Reading a nanobody's predicted interface with a colicin immunity protein

Target, colicin immunity protein: MKFDLQRRYESADDFFALEGSIVMKLSAGAAIEICERAAEQGLVVSRVEGGIWHFPGFEARLDCIWDGADPPVDSTAANQNNLAAADFIRAESNVHDVFVVTAPHMTGW
Starting nanobody: QVQLQESGGGLVQAGGSLRLSCAVSGIAVSSANVYWYRQAPGKQRELVAIIFVYFGTNYADSAKGRFTISRDNTKNTVYLQMDNLKPEDTAVYYCNAAHSGVKYWGQGTQVTVSS

Co-folded model of the target and the binder:
């Protein structure tokens, strides 16, 4: 499967199906849903990077970075962490409209 | 084992230039997002520049037009070229890499800009 590096993705399902961690540029809505569902997918959100969408480019905003837990973590810790990431994105979404979510497996493997 | 080692810091007069290096082992720099942070005494650590795997580069407002982040895949090294340095750029500079969801930090290199 091939990523479109010029696209802002709007589907959490695409993220999980295509393993979009670190490579997908996401709408705020998709990024929030990804973080809220990530623990059930076995993932922990370790970093979120946001900015301003300028097709076909992405202006990353250095004031819009969130660091989460590194794996390994258990599923309870992952869920708490991932909901905090979703809250961060929700708070930032009034100014920033594109996000990159880094979400490794919570076991680290 | 991933390791990051910064170098290139030192004492420089205002208006001068320095190039910092972040030598990386254990991963290819082409597969990691690499960040430069700095921390001045009594201040919080701040992000200065990013080079992404897929999205190019970005800079803090304080660095735009003066600093340039770059990558040399042959030497597995990321650079921060700092031009027109000012006393307020005095800080310890750290590189940070994100690879496969894990974050790695270097030990830091001191930059001191005298007036």

Every structure below, and every change in binding, was computed rather than measured.

1. The first variant carried F52→Y, a replacement in CDR2 of the binder. With it, the complex with the target was predicted to be less stable than with the starting design, which stayed the incumbent, the best design so far. Neither version settled into a pose that could be trusted, so no contact at position 52 can be read before or after. The edit itself only adds a hydroxyl to an aromatic ring, and the structures do not explain the loss.

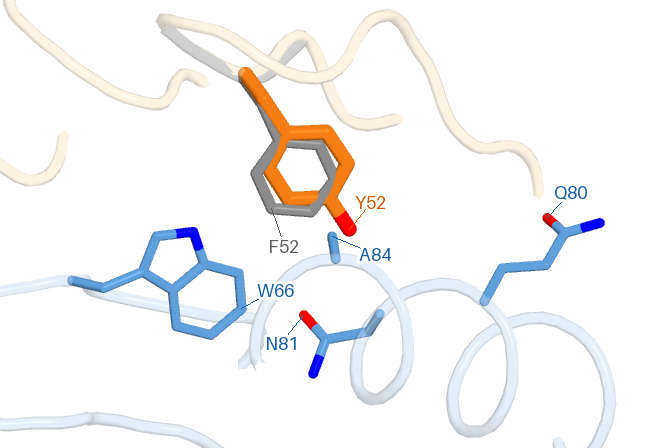
Close-up of F52→Y, the old binder laid onto the new pose, with the old side chain gray, the new one orange and target residues W66, Q80, N81 and A84 blue. These views use one predicted model apiece and draw its polar contacts as dashes; the text counts only contacts that most of the models share.

2. N58→E, also in CDR2, was made on the same starting design. It yielded a binder predicted to grip the target less firmly than the incumbent, which was kept. The replacement exchanges a neutral amide for a negatively charged carboxylate. Again neither pose was reliable, so the cause stays open.

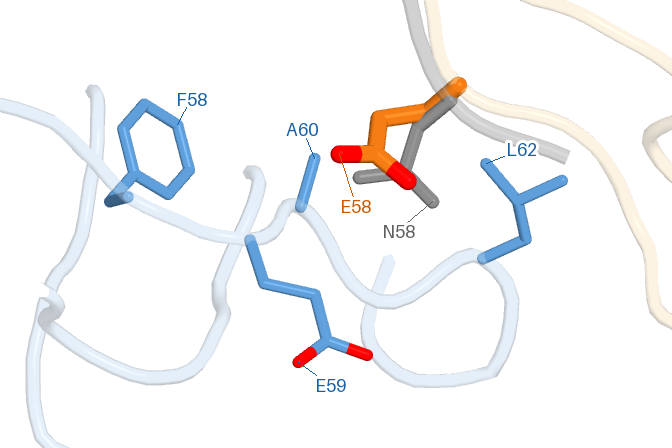
Close-up of N58→E, with target residues F58, E59, A60 and L62 drawn.

3. V102→L put a slightly larger hydrophobic side chain in CDR3. The predicted consequence for complex formation was a large gain, and the variant became the incumbent. Where the starting design had no dependable pose, the binder now had one, with L102 resting against the target's P71. Leucine's extra reach probably helps to fill the space beside that proline, though without a trustworthy earlier pose the comparison is one-sided.

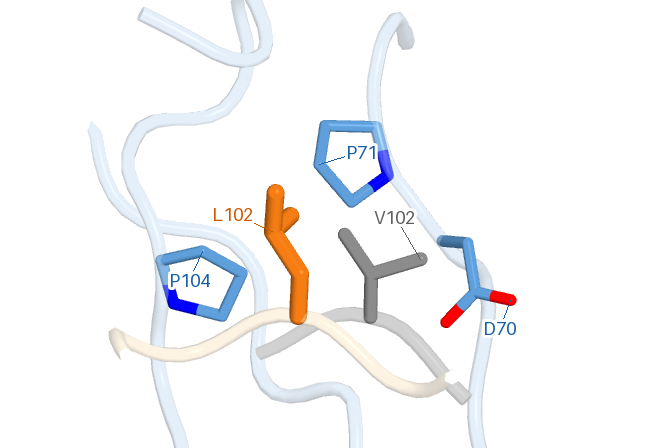
Close-up of V102→L, with target residues D70, P71 and P104 drawn.

4. F52→Y + N58→E returned to CDR2, now in the L102 background. With both in place, the complex was predicted to be much less stable, and the incumbent stood. F52 had lain against the target's F58 and A60; Y52 kept A60, lost F58 and gained a hydrogen bond to the target's E49. N58 had touched A60, whereas E58 sat against both A60 and E59. Two negative charges side by side, the binder's E58 and the target's E59, may well repel. Binder residue N33 also lost its contact with the target's I22. The pair was tested together, so the blame cannot be divided.

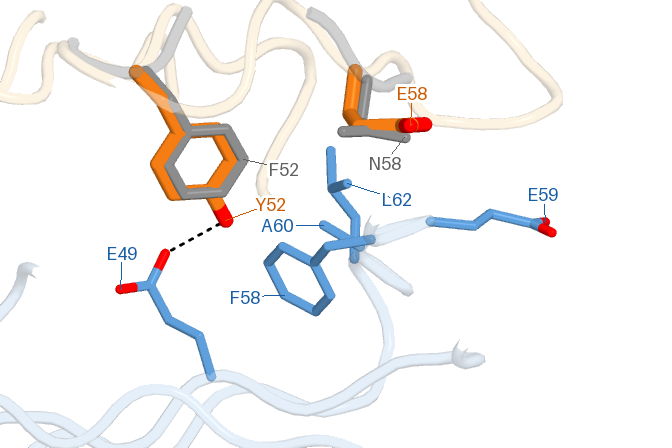
Close-up of F52→Y + N58→E, with target residues E49, F58, E59, A60 and L62 drawn.

5. S100→D introduced a negative charge in CDR3. The resulting binder was predicted to grip the target far less firmly than the incumbent, which was retained. Neither S100 nor D100 made a steady contact with the target. The visible change lay elsewhere: the binder's F52 no longer touched the target's F58. That seems too little to account for so large a loss, and the contacts leave it unexplained.

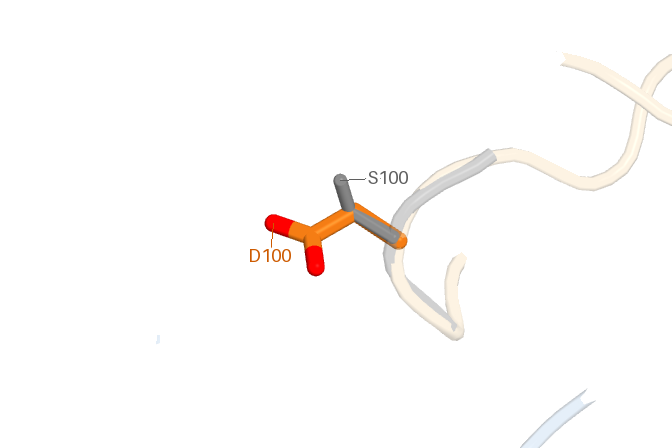
Close-up of S100→D, with no target residue near enough to be drawn.

6. F52→Y + S100→D joined the CDR2 tyrosine to the CDR3 aspartate. The predicted consequence for complex formation was a gain, and this variant became the incumbent. Y52 kept the contacts F52 had made with the target's F58 and A60, and added both packing and a hydrogen bond at E49. D100 only grazed P104. Nearby, the side chain of N58 gained a hydrogen bond to the backbone of the target's A60. Since D100 without Y52 had fared much worse, the tyrosine was favorable in the presence of D100, plausibly because its hydroxyl can satisfy a polar neighbor while its ring still packs.

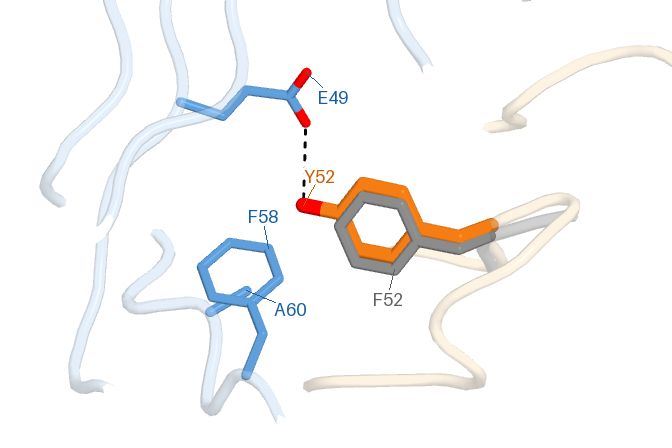
Close-up of F52→Y, with target residues E49, F58 and A60 drawn.

7. N96→Q lengthened an amide side chain in CDR3. With it, the complex was predicted to be much less stable, so the incumbent was unchanged. N96 had hydrogen-bonded to the target's R47, and Q96 still did. The losses were at a distance: Y52 left the target's F58, A60 of the binder left L62, and the salt bridge between the binder's D61 and the target's R61 disappeared. N58 picked up a contact with L62 in exchange. The longer side chain may have shifted the binder slightly while preserving its own bond.

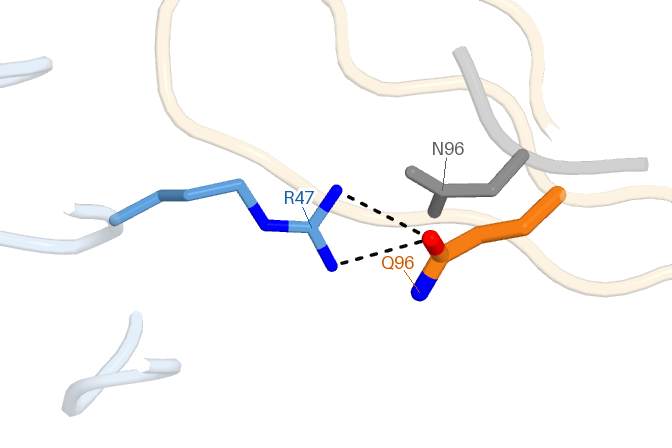
Close-up of N96→Q, with target residue R47 drawn.

8. Y54→S cut a large aromatic side chain in CDR2 down to a small polar one. It gave a binder predicted to grip the target far less firmly, and the incumbent was kept. Y54 had covered the target's L5 and V23; S54 made no steady contact at all. The binder's A60 also lost L62, and D61 lost its salt bridge with R61, while N58 gained L62. Serine is probably too small and too polar to replace tyrosine against this greasy pair.

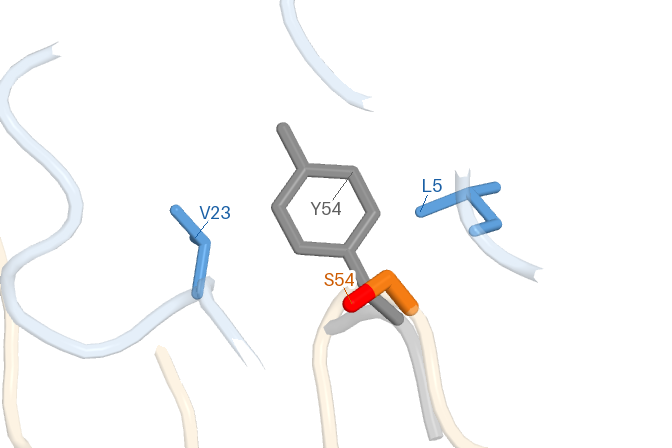
Close-up of Y54→S, with target residues L5 and V23 drawn.

9. N58→I + D100→I placed a hydrophobic side chain in CDR2 and another in CDR3. The predicted consequence for complex formation was a large loss, and the incumbent held. I58 packed against the target's A60 and L62 but could not keep N58's hydrogen bond to the A60 backbone. I100 grazed P104 much as D100 had. Y35 gained a hydrogen bond to the target's R47, while Y52 lost F58, the binder's A60 lost L62, and the D61–R61 salt bridge broke. Added greasy contact apparently did not repay the lost polar ones, but the two edits cannot be separated.

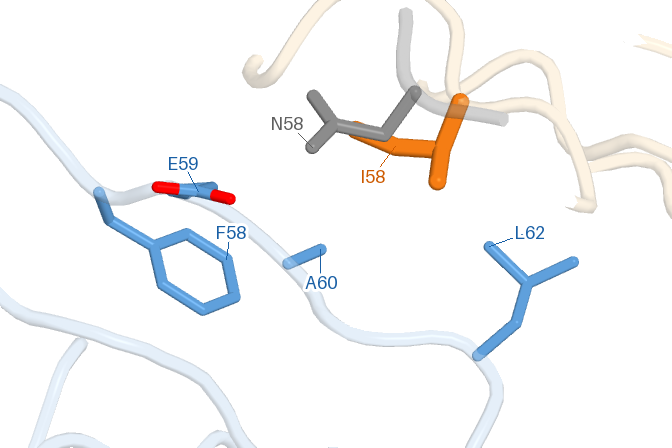
Close-up of N58→I, with target residues F58, E59, A60 and L62 drawn.

10. Y35→F + D100→P changed one residue in CDR1 and one in CDR3. With both, the complex was predicted to be much less stable than the incumbent, which remained. Y35 had packed against the target's R47, E49 and I65 and hydrogen-bonded to E49, while D100 had only skimmed P104. The variant gave no dependable pose, so its new contacts cannot be read. Phenylalanine lacks the hydroxyl needed for the E49 bond, but proline could equally have disturbed the CDR3 loop.

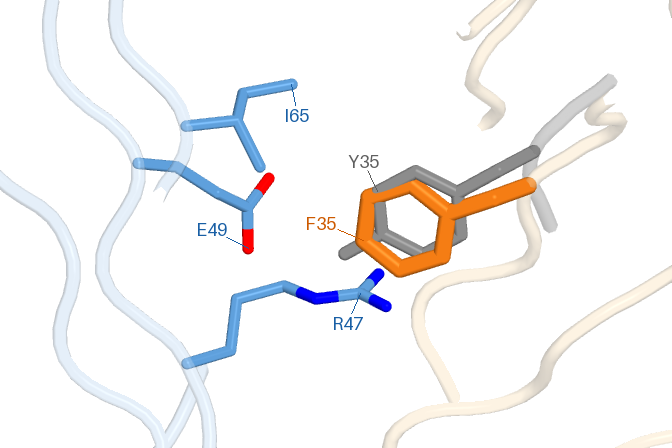
Close-up of Y35→F, with target residues R47, E49 and I65 drawn.

11. N33→K replaced a neutral CDR1 side chain with a longer, positively charged one. The binder was predicted to grip the target far less firmly, and the incumbent stayed. N33 had rested on the target's I22; with K33 the model found no reliable pose. A charged lysine is likely a poor partner for isoleucine.

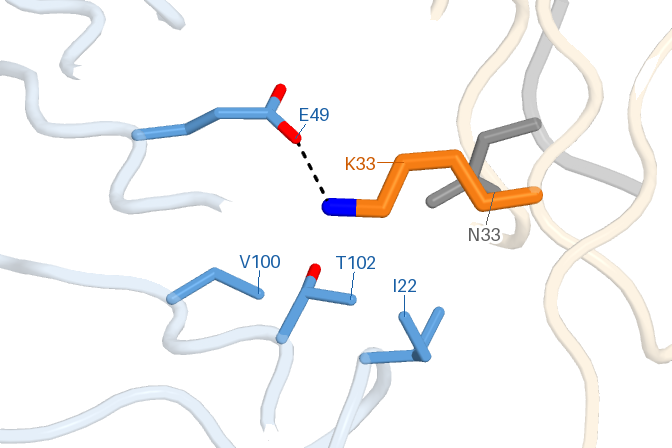
Close-up of N33→K, with target residues I22, E49, V100 and T102 drawn.

12. A98→L enlarged a small hydrophobic side chain in CDR3. The predicted consequence for complex formation was a gain, and the variant took over as incumbent. A98 had made only slight contact with the target's I22 and R47, whereas L98 packed firmly on I22 and T102. Elsewhere, the binder's R45 formed a salt bridge with D67, and K103 no longer sat close to the like-charged R47, though N58 gave up its hydrogen bond to the A60 backbone. The larger side chain probably buries more hydrophobic surface at I22.

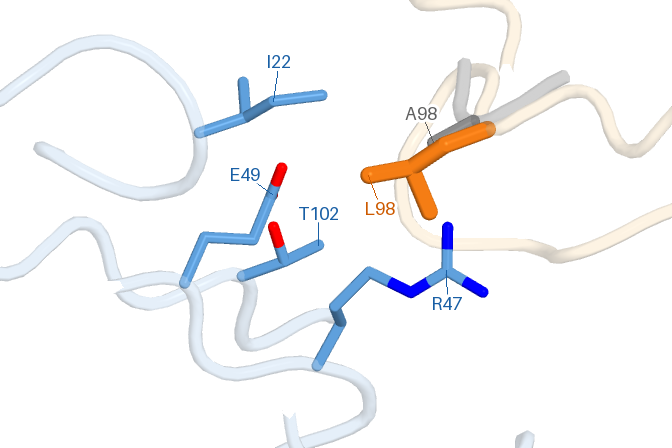
Close-up of A98→L, with target residues I22, R47, E49 and T102 drawn.

13. G101→H gave a CDR3 glycine an aromatic, polar side chain. With it, the complex was predicted to be about as stable as before, and the incumbent was kept. G101 had bonded through its backbone to the target's S46. H101 instead hydrogen-bonded to S21 and packed on S21, I22 and P104, while K103 moved back near R47. New contacts and lost ones may simply have offset each other.

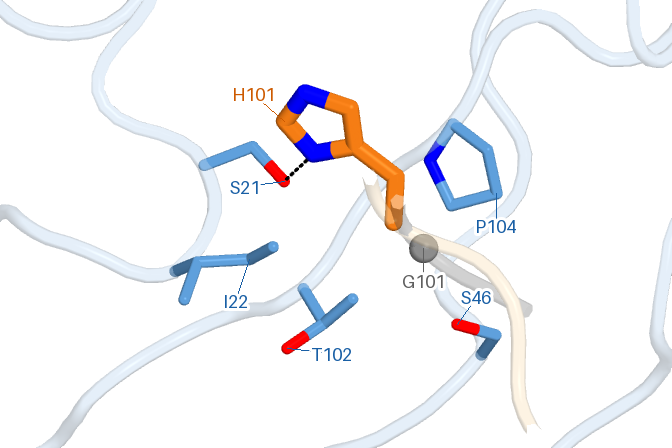
Close-up of G101→H, with target residues S21, I22, S46, T102 and P104 drawn.

14. Y35→A + N58→I paired a CDR1 truncation with a hydrophobic CDR2 side chain. The binder was predicted to grip the target far less firmly than the incumbent, which stood. A35 lost all of Y35's steady contacts with R47, E49 and I65, including the E49 hydrogen bond. I58 kept A60 and added L62. The R45–D67 salt bridge, F55's contact with V23 and the binder A60's contact with L62 also went, though Y37 gained a hydrogen bond to D67. Alanine is too small to do tyrosine's work, but the share owed to I58 is unknown.

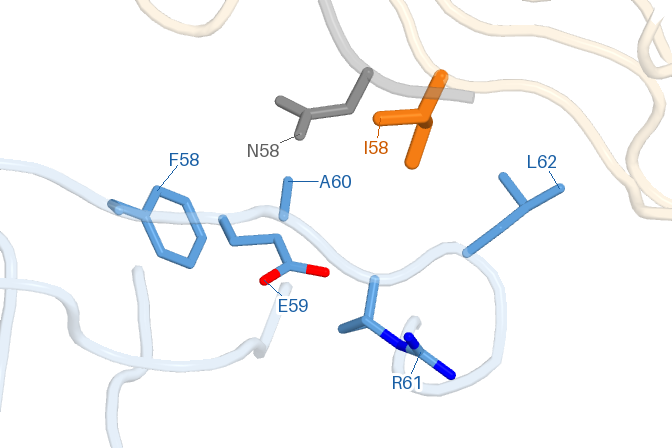
Close-up of N58→I, with target residues F58, E59, A60, R61 and L62 drawn.

15. F55→L exchanged an aromatic ring in CDR2 for a smaller aliphatic side chain. The predicted consequence for complex formation was a large loss, and the incumbent remained. F55 had packed on the target's V23, K25, F58 and V100; L55 held only K25 and F58. The R45–D67 salt bridge vanished too. Leucine is hydrophobic enough, so its smaller size is the likelier shortcoming.

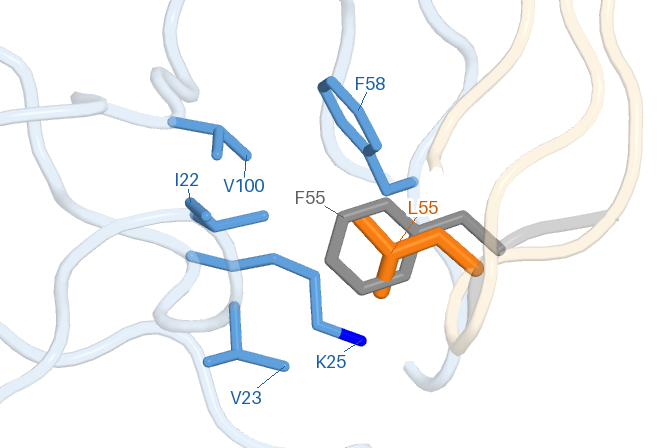
Close-up of F55→L, with target residues I22, V23, K25, F58 and V100 drawn.

16. Y35→F removed just the hydroxyl from the CDR1 tyrosine. With it, the complex was predicted to be much less stable, and the incumbent was retained. F35 still touched the target's E49 but lost the hydrogen bond to it, along with the packing on R47 and I65; the binder's A60 also left L62. As the only edit here, it suggests that the hydroxyl matters in its own right.

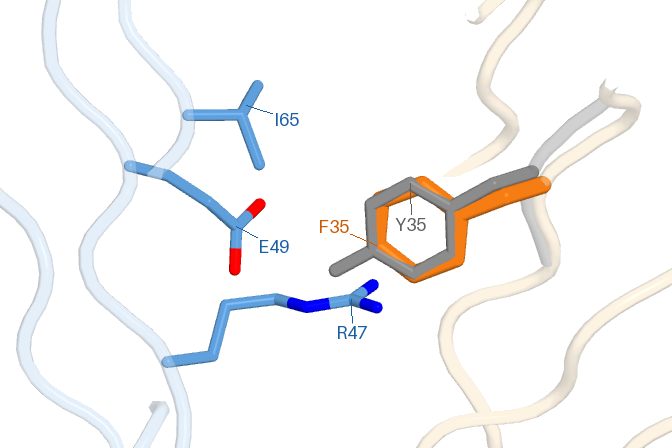
Close-up of Y35→F, with target residues R47, E49 and I65 drawn.

The best design was therefore the one from variant 12, carrying F52→Y, A98→L, S100→D and V102→L, and predicted to bind far better than the starting nanobody.

Final nanobody: QVQLQESGGGLVQAGGSLRLSCAVSGIAVSSANVYWYRQAPGKQRELVAIIYVYFGTNYADSAKGRFTISRDNTKNTVYLQMDNLKPEDTAVYYCNALHDGLKYWGQGTQVTVSS

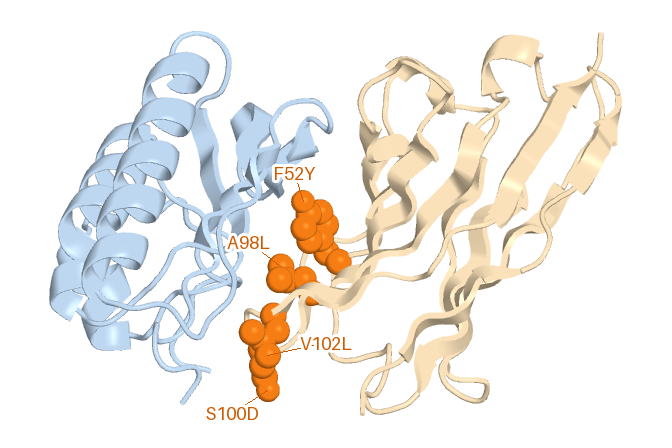
The whole final complex, with the target pale blue, the binder pale orange and the side chains that differ from the start shown as orange spheres.

What this target wants, as far as the predictions go, is a binder that combines snug hydrophobic packing with a few well-placed polar groups. In CDR1, they favor tyrosine at 35, whose ring and hydroxyl both serve E49, and asparagine rather than lysine at 33. In CDR2, they favor large aromatics at 54 and 55, over L5, V23, K25, F58 and V100. Tyrosine suits 52 alongside D100, but it did not help in the starting design or beside E58. Asparagine is the safest choice at 58: glutamate fared worse both alone and in combination, and isoleucine was tried only with other edits.

In CDR3, leucine is favored at 98 and 102, against I22, T102 and P71, and asparagine over glutamine at 96. Glycine and histidine looked equivalent at 101. Aspartate at 100 is worth having only with Y52, on this evidence. The binder's R45 and K103 pair with the target's acidic D67, and K103 also with D70, while D61 pairs with R61; these charges were never replaced, so keeping them is a reasonable precaution rather than a tested rule. The things to avoid are shrinking the aromatics, stripping the hydroxyl from Y35, and placing a negative charge beside E59.